# A nanobody on the helices of a LysR-type domain

The surface this nanobody covered was mostly helical. It ran from a helix near the start of the target chain, past a short loop, to a long helix near the end, and it mixed nonpolar patches with charged side chains. The target was a bacterial HTH lysR-type domain-containing protein.

Target sequence: MEFRQLGYFVAVAEERHFGRAARRLYVTGPSLSQQIQALERDLHVTLFERSPRSVVLTPAGEVLLQHAHVLLARAERARDEVRSVGPL

Starting nanobody: QVQLQESGGGLVQAGGSLRLSCAASGSISSLYFMGWYRQAPGKLRELVAAIFRSGKPIYADSVKGRFTISRDNAKNTVYLQMNSLKAEDTAVYYCNAMNLSGPGVKFYWGQGTQVTVSS

A model of the two together, with the target as the first chain:
């Protein structure tokens, strides 16, 4: 499980549409879908239920969304702390 | 750039209620989440609640049924209604927002507002 995959997961969850999420992330729709499928295989769960008109979170997807939000916030904080040390 | 302005914290007796507000300004069209984290002394910052632009909420298990998050998209403001407050809810509450537009993920944080629940 990679931070990039978590960011992609959050984007799809918010947009409820793979194409719109892909545009916001500057990736192709197929590439985004493949990364979500890779994440689902890694976790051994389905994260989204797709229908012709909707993309919604599964119960596992709801759990991951809470964790993804926290993990991404912590990664950003860590980056900021490292950068505040300065080049010396 | 996004600025977050929190209000509504204070001292309240156990069983009481408070409503927190957070107004967002700046480059807000790119925000996906707004929400609340809290940090008690000696503890890690933890998620309380967050809300999508669509209005879909998520909650930590510890606050389900007692706290309600809502969003006024016209005012770019998120609210946290906190009912049935307990001593363990005492913390600094931070508003946050998340941007996923462009090449990365960026979180924005308010300065925090103290909530103190007395027994």
């Amino acid at each position: 499980m990679e931070f990039r995959q978590l960011g992609y997961f959050v984007a799809v969850a918010e947009e409820r549409h793979f194409g719109r999420a892909a545009r916001r992330l500057y990736v192709t729709g197929p590439s985004l879908s493949q990364q979500i499928q890779a994440l689902e295989r890694d976790l051994h769960v389905t994260l989204f239920e797709r229908s012709p008109r909707s993309v919604v979170l599964t119960p596992a997807g709801e759990v991951l969304l809470q964790h993804a939000h926290v993990l991404l916030a912590r990664a950003e904080r860590a980056r900021d702390e490292v950068r505040s040390v300065g080049p010396l | 750039q996004v600025q977050l302005q929190e209000s509504g914290g204070g001292l309240v007796q156990a069983g009481g209620s408070l409503r927190l507000s957070c107004a967002a300004s700046g480059s807000i069209s790119s925000l996906y989440f707004m929400g609340w984290y809290r940090q008690a002394p000696g503890k890690l910052r933890e998620l309380v609640a967050a809300i999508f632009r669509s209005g879909k909420p998520i909650y930590a298990d510890s606050v389900k049924g007692r706290f309600t998050i809502s969003r006024d998209n016209a005012k770019n403001t998120v609210y946290l209604q906190m009912n049935s407050l307990k001593a363990e809810d005492t913390a600094v509450y931070y508003c946050n927002a998340m941007n996923l537009s462009g090449p990365g993920v960026k979180f924005y944080w308010g300065q925090g507002t103290q909530v103190t629940v007395s027994s």

Residues are numbered sequentially along each chain, without an antibody numbering scheme. Every structure here was predicted, and every change in binding was a model's estimate, with nothing measured.

At the start, the binder's CDR1 and CDR2 lay around target V10, E14 and L65, its framework met target H69 and V70, and its CDR3 reached both target R24 and the long helix. Each step made one or two swaps in the template, meaning the best design up to that point.

## CDR3 and the edge of CDR2

Step 1 paired S29I in CDR1 with F107K in CDR3, and was expected to hurt binding. Binder S29 had no lasting contact with the target, whereas F107 lay against H69, L72 and A73 on the long helix. The variant could not be placed reliably. Putting a charge on that largely nonpolar patch was a plausible cause, though this step could not separate the swaps.

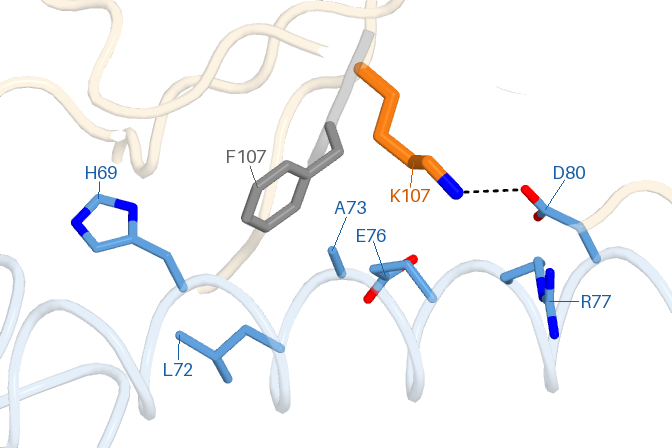
F107K beside target H69, L72, A73 and E76, with the old side chain in gray, the new one in orange and target residues in blue. These views use one predicted model apiece and draw its polar contacts as dashes; only those that persist from model to model count as bonds in the text.

Step 2, N96S with G102R in CDR3, left predicted binding about level, so the template stayed. Binder N96 had only grazed target H69, and serine made no regular contact. G102 had formed a backbone-to-backbone hydrogen bond with target R24, while arginine rested against Y26 instead. One contact may have compensated for the other.

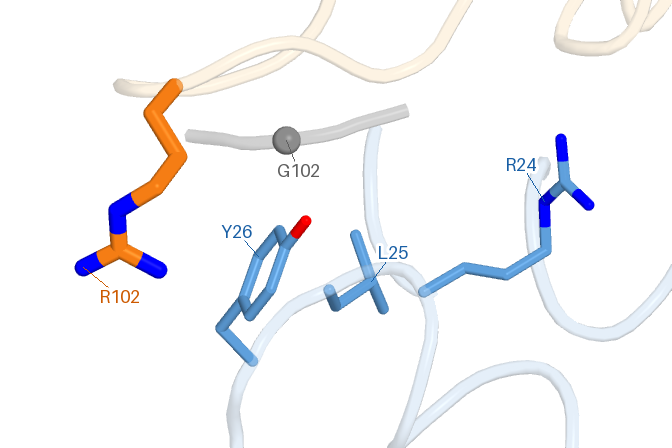
G102R near target R24, L25 and Y26.

In step 3, K56Q and G102D together were expected to hurt. The template had a salt bridge from binder K56 in CDR2 to target E62, along with the glycine's backbone bond to R24. The variant's position on the target was too uncertain to show what replaced them, or which swap was responsible.

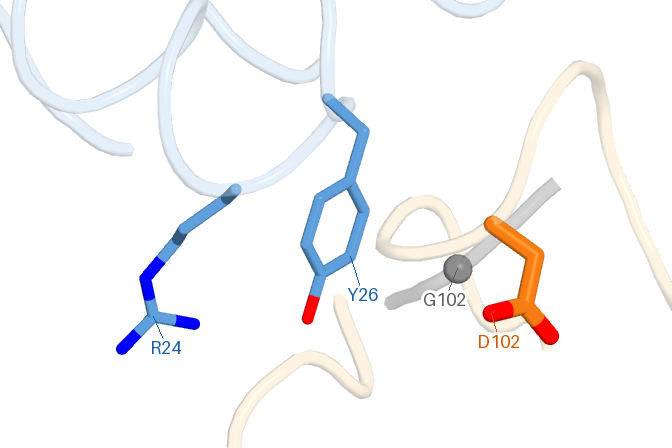
G102D with target R24 and Y26.

Step 4 tried S101T, with no appreciable change expected. Serine at this CDR3 position had just brushed target R24, and threonine found no consistent partner. Binder F33 and M98 lost touch with target L65 and V10 respectively, apparently at little cost.

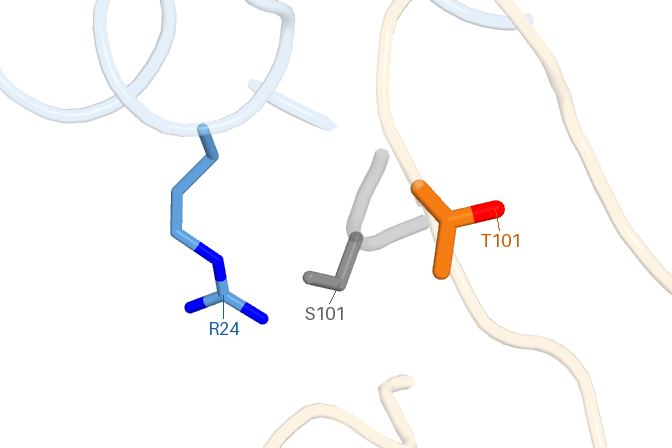
S101T next to target R24.

Y59L, in step 5, was also predicted to make little difference. This CDR2 residue had hydrogen-bonded to target Q66 through its backbone, and leucine kept only a faint contact there. Neither the ring nor that bond seemed essential.

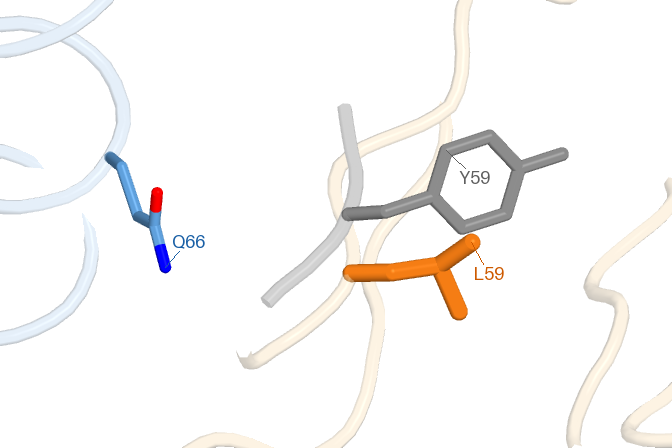
Y59L beside target Q66.

Step 6 put Y59R at the same place, and predicted binding again held steady. Arginine, too, only skimmed target Q66. Since aromatic, aliphatic and charged residues fared alike, the side chain probably contributed little.

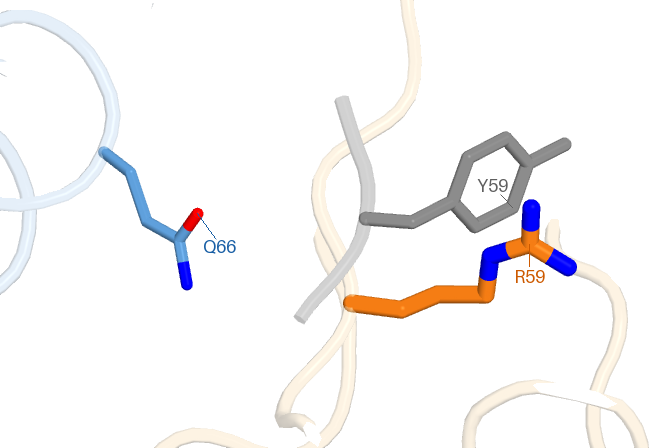
Y59R beside target Q66.

Step 7 made the single swap F107D, which was expected to hurt. The ring that had covered target H69, L72 and A73 became a short carboxylate, and no trustworthy arrangement of the complex emerged. Aspartate is costly to remove from water, and nearby target E76 may have repelled it. The starting design remained the template.

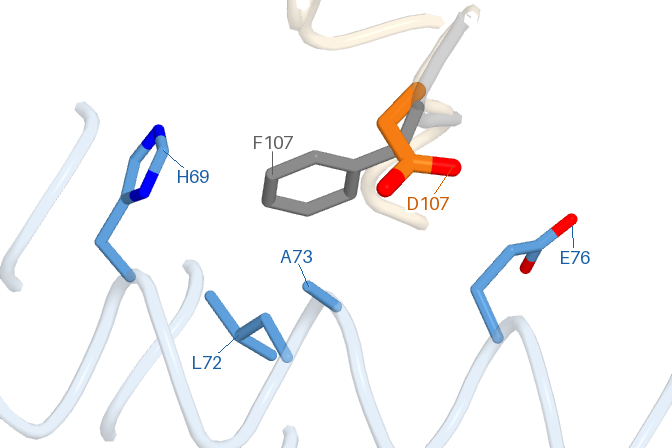
F107D laid onto the earlier design's pose, with target H69, L72, A73 and E76.

## Around the first helix and the neighbouring loop

Step 8 combined K56L with L100I, and the pair was expected to help. Binder position 56 gave up its salt bridge to target E62 for light contact with R16, L57 and L65. In CDR3, L100 had lain against target V10 and A11, while isoleucine met G7 and V10 and formed a backbone hydrogen bond to R24. Binder F107 also gained a backbone bond to target E76, and binder R53 lost one to E14.

The branched isoleucine may have settled CDR3 more favorably, but neither swap was tested alone. Both entered the new template.

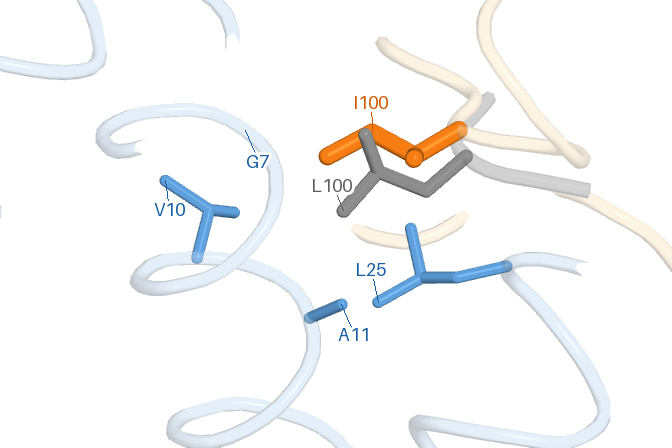
L100I among target G7, V10, A11 and L25.

With G102M in step 9, the swap was expected to hurt. Methionine leaned on target Y26 in place of glycine's backbone bond to R24. Hydrogen bonds from binder N99 to target R24 and from binder Y32 to target E15 also disappeared. Glycine may have suited this turn, but it was not indispensable: arginine had made a similar trade without a net cost, alongside N96S in the earlier template.

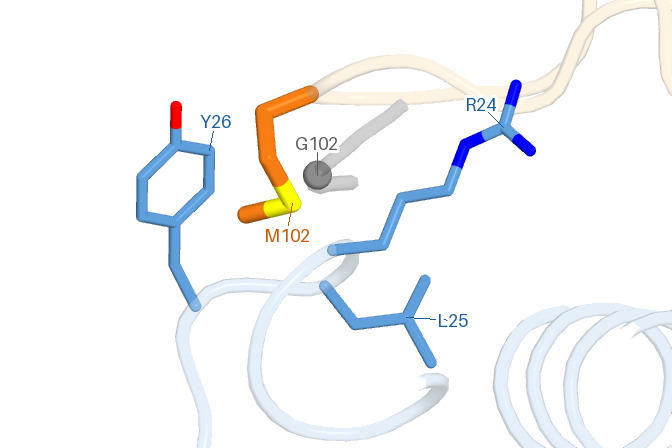
G102M near target R24, L25 and Y26.

Step 10 introduced F33T in CDR1, for a roughly neutral prediction. Phenylalanine had spanned target V10, L65 and H69, whereas threonine only just reached E14 and H69. Binder S30 and Y32 also lost hydrogen bonds. The contacts did not explain why so much could go at so little cost, and the template kept F33.

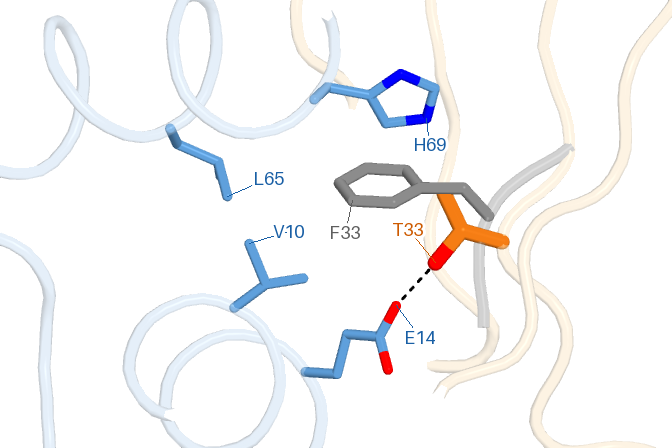
F33T with target V10, E14, L65 and H69.

Next door, Y32I in step 11 was expected neither to help nor to hurt. Tyrosine had lain against target A11, E14 and R24 and hydrogen-bonded to E15. Isoleucine retained only the contact with E14, which suggested that the large polar ring brought little net benefit. The template was unchanged.

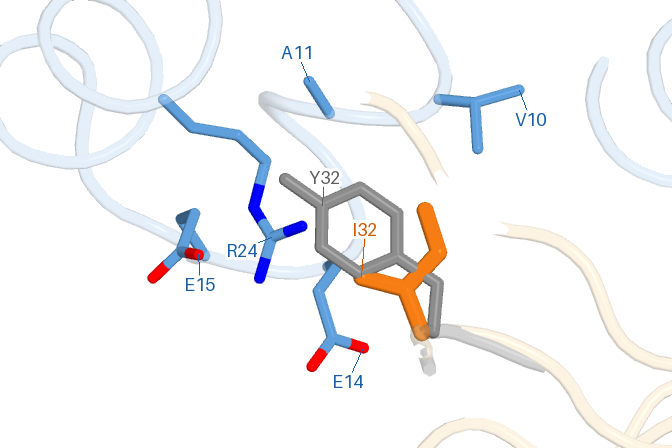
Y32I with target V10, A11, E14, E15 and R24.

## CDR2 against the long helix

Step 12 joined I58W to Y59Q, a combination expected to hurt. Binder I58 had nestled against target L65 and H69, but tryptophan sat against Q66, and glutamine at 59 lost the backbone bond to Q66. Binder R53 gained a salt bridge to target E15, while binder F52 left target A13 and F107 lost its bond to E76. Given the earlier tolerance at 59, the bulky tryptophan was the likelier culprit, though unproven.

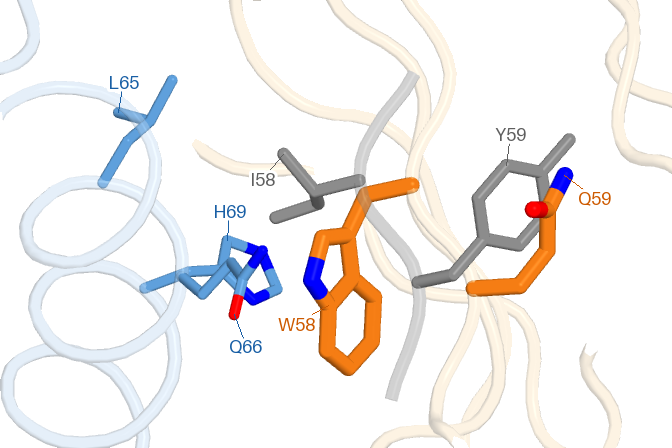
I58W and Y59Q facing target L65, Q66 and H69.

I58T by itself, in step 13, was likewise expected to hurt. Threonine also traded target L65 and H69 for Q66, with the same new salt bridge and the same losses at binder F52 and F107. A larger residue and a smaller, more polar one had thus produced similar shifts. I would infer that isoleucine's nonpolar shape helped seat the binder, and it stayed in the template.

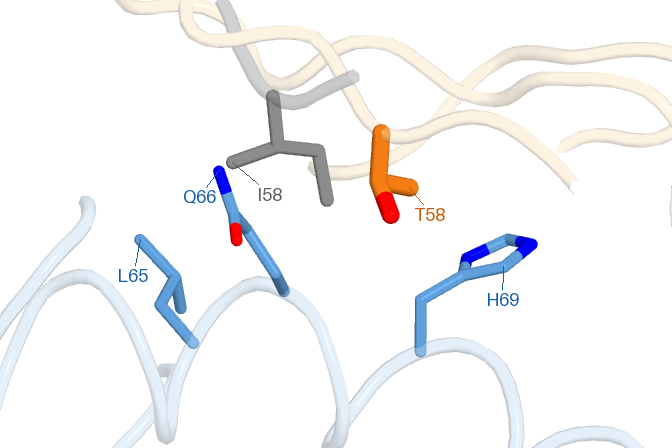
I58T facing target L65, Q66 and H69.

## CDR1 and CDR2 beside target E14

Step 14 tested Y32V, which was expected to help. Valine gave up tyrosine's hydrogen bond to target E15 and its contact with A11, remaining against E14. Binder I100 picked up contact with target R24 while losing G7, and binder F107 drew away from target H69. A compact side chain may have let the loops settle better, although the contacts did not show why valine outdid isoleucine. V32 joined the template.

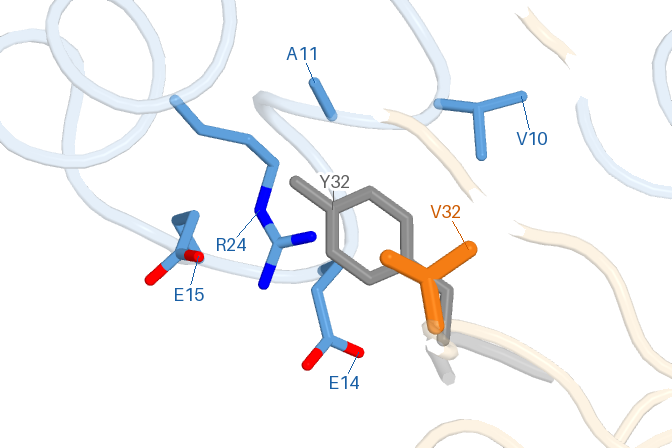
Y32V with target V10, A11, E14, E15 and R24.

Step 15 brought F52L in CDR2, and this was expected to help a great deal. Phenylalanine had touched target V10, A13, E14 and L65, whereas leucine kept to A13 and E14. Binder S54 gained a backbone hydrogen bond to target E14. Perhaps the smaller side chain let CDR2 approach the helix more closely while keeping its nonpolar contact. This design became the template.

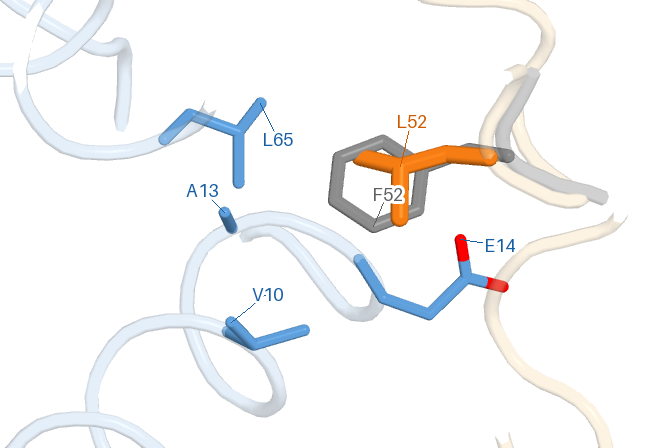
F52L among target V10, A13, E14 and L65.

In step 16, V32I came with F33S, and together they were expected to hurt. Isoleucine added target V10 and A11 to the E14 and R24 contacts valine had in this template. Serine exchanged the ring's contacts with target V10, L65 and H69 for a hydrogen bond to H69, and binder Y59 lost its bond to target Q66. Either swap could have mattered: isoleucine had already fallen short of valine, and serine offered even less nonpolar surface than the tolerated threonine.

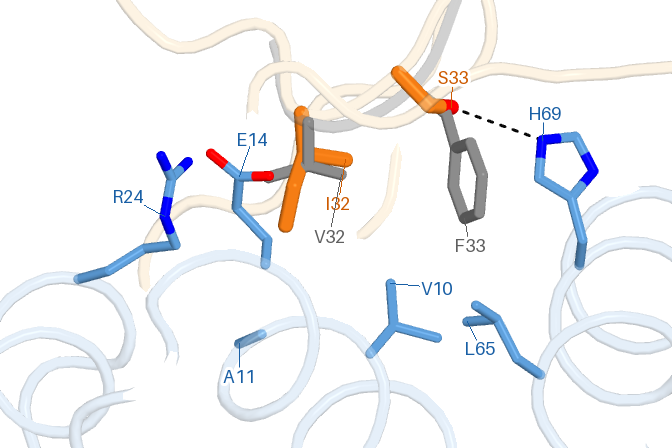
V32I and F33S with target V10, A11, E14, R24, L65 and H69.

## The two flanks of CDR3

Step 17 made F107K on its own, and it was expected to hurt badly. In this template, the ring lay over target L72, A73 and E76, with a backbone bond to E76. With lysine, the binder had no dependable placement. Since both charges had fared poorly here, losing the ring's nonpolar coverage seemed the best explanation.

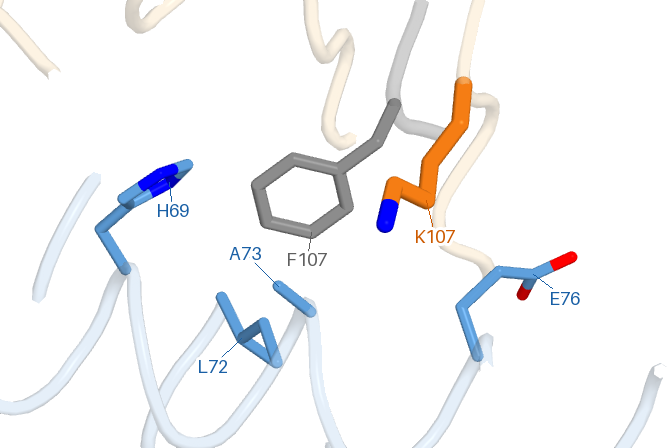
F107K beside target H69, L72, A73 and E76.

Step 18, N96A with S101Q, was expected to leave binding much as it was. Alanine dropped asparagine's marginal contact with target H69. Glutamine preserved the hydrogen bond that S101 now made to target Y26 and also lay against that ring. The extra contact brought no evident net gain, and neither swap was kept.

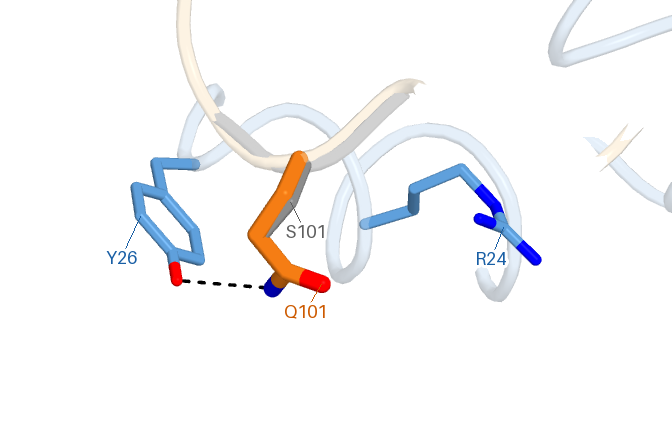
S101Q near target R24 and Y26.

## The whole interface

The best design was the one from step 15, carrying Y32V, F52L, K56L and L100I. Its interface was modelled with confidence, and its predicted binding was far better than that of the starting nanobody.

Final nanobody: QVQLQESGGGLVQAGGSLRLSCAASGSISSLVFMGWYRQAPGKLRELVAAILRSGLPIYADSVKGRFTISRDNAKNTVYLQMNSLKAEDTAVYYCNAMNISGPGVKFYWGQGTQVTVSS

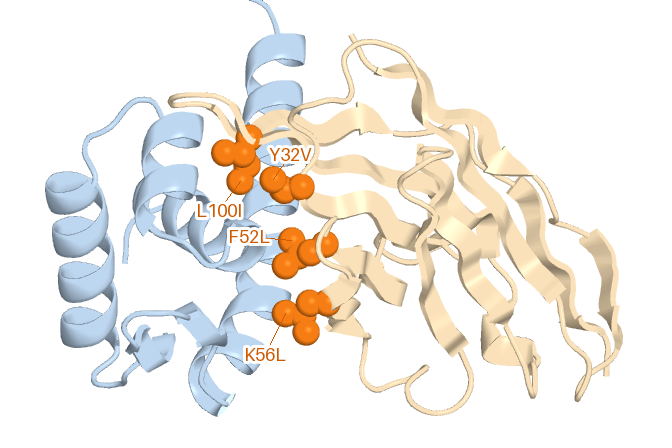
The final complex, with the target in pale blue, the binder in pale orange and the side chains that differ from the start as orange spheres.

On the long helix, the predictions favored binder F107 over target L72 and A73, and binder I58 against target L65 and H69. Framework Y37 and L47 also met this helix, though neither was varied. They argued against either charge at 107 and against threonine at 58, and probably tryptophan there too.

On the first helix, they favored compact aliphatic side chains over aromatic ones: valine at binder 32 and, above all, leucine at 52, both beside target E14. Isoleucine at 100 and leucine at 56 were favored as a pair. Near target R24, glycine at binder 102 was the safest choice, with methionine disfavored and aspartate suspect. Binder positions 59, 96 and 101 tolerated the swaps tried at little apparent cost, leaving aside the unresolved Y59Q, and 33 accepted threonine.

Overall, the predictions favored well-fitted nonpolar side chains on the helices, with backbone hydrogen bonds to target E14, R24 and E76. Extra bulk or an added salt bridge was no guarantee of better predicted binding.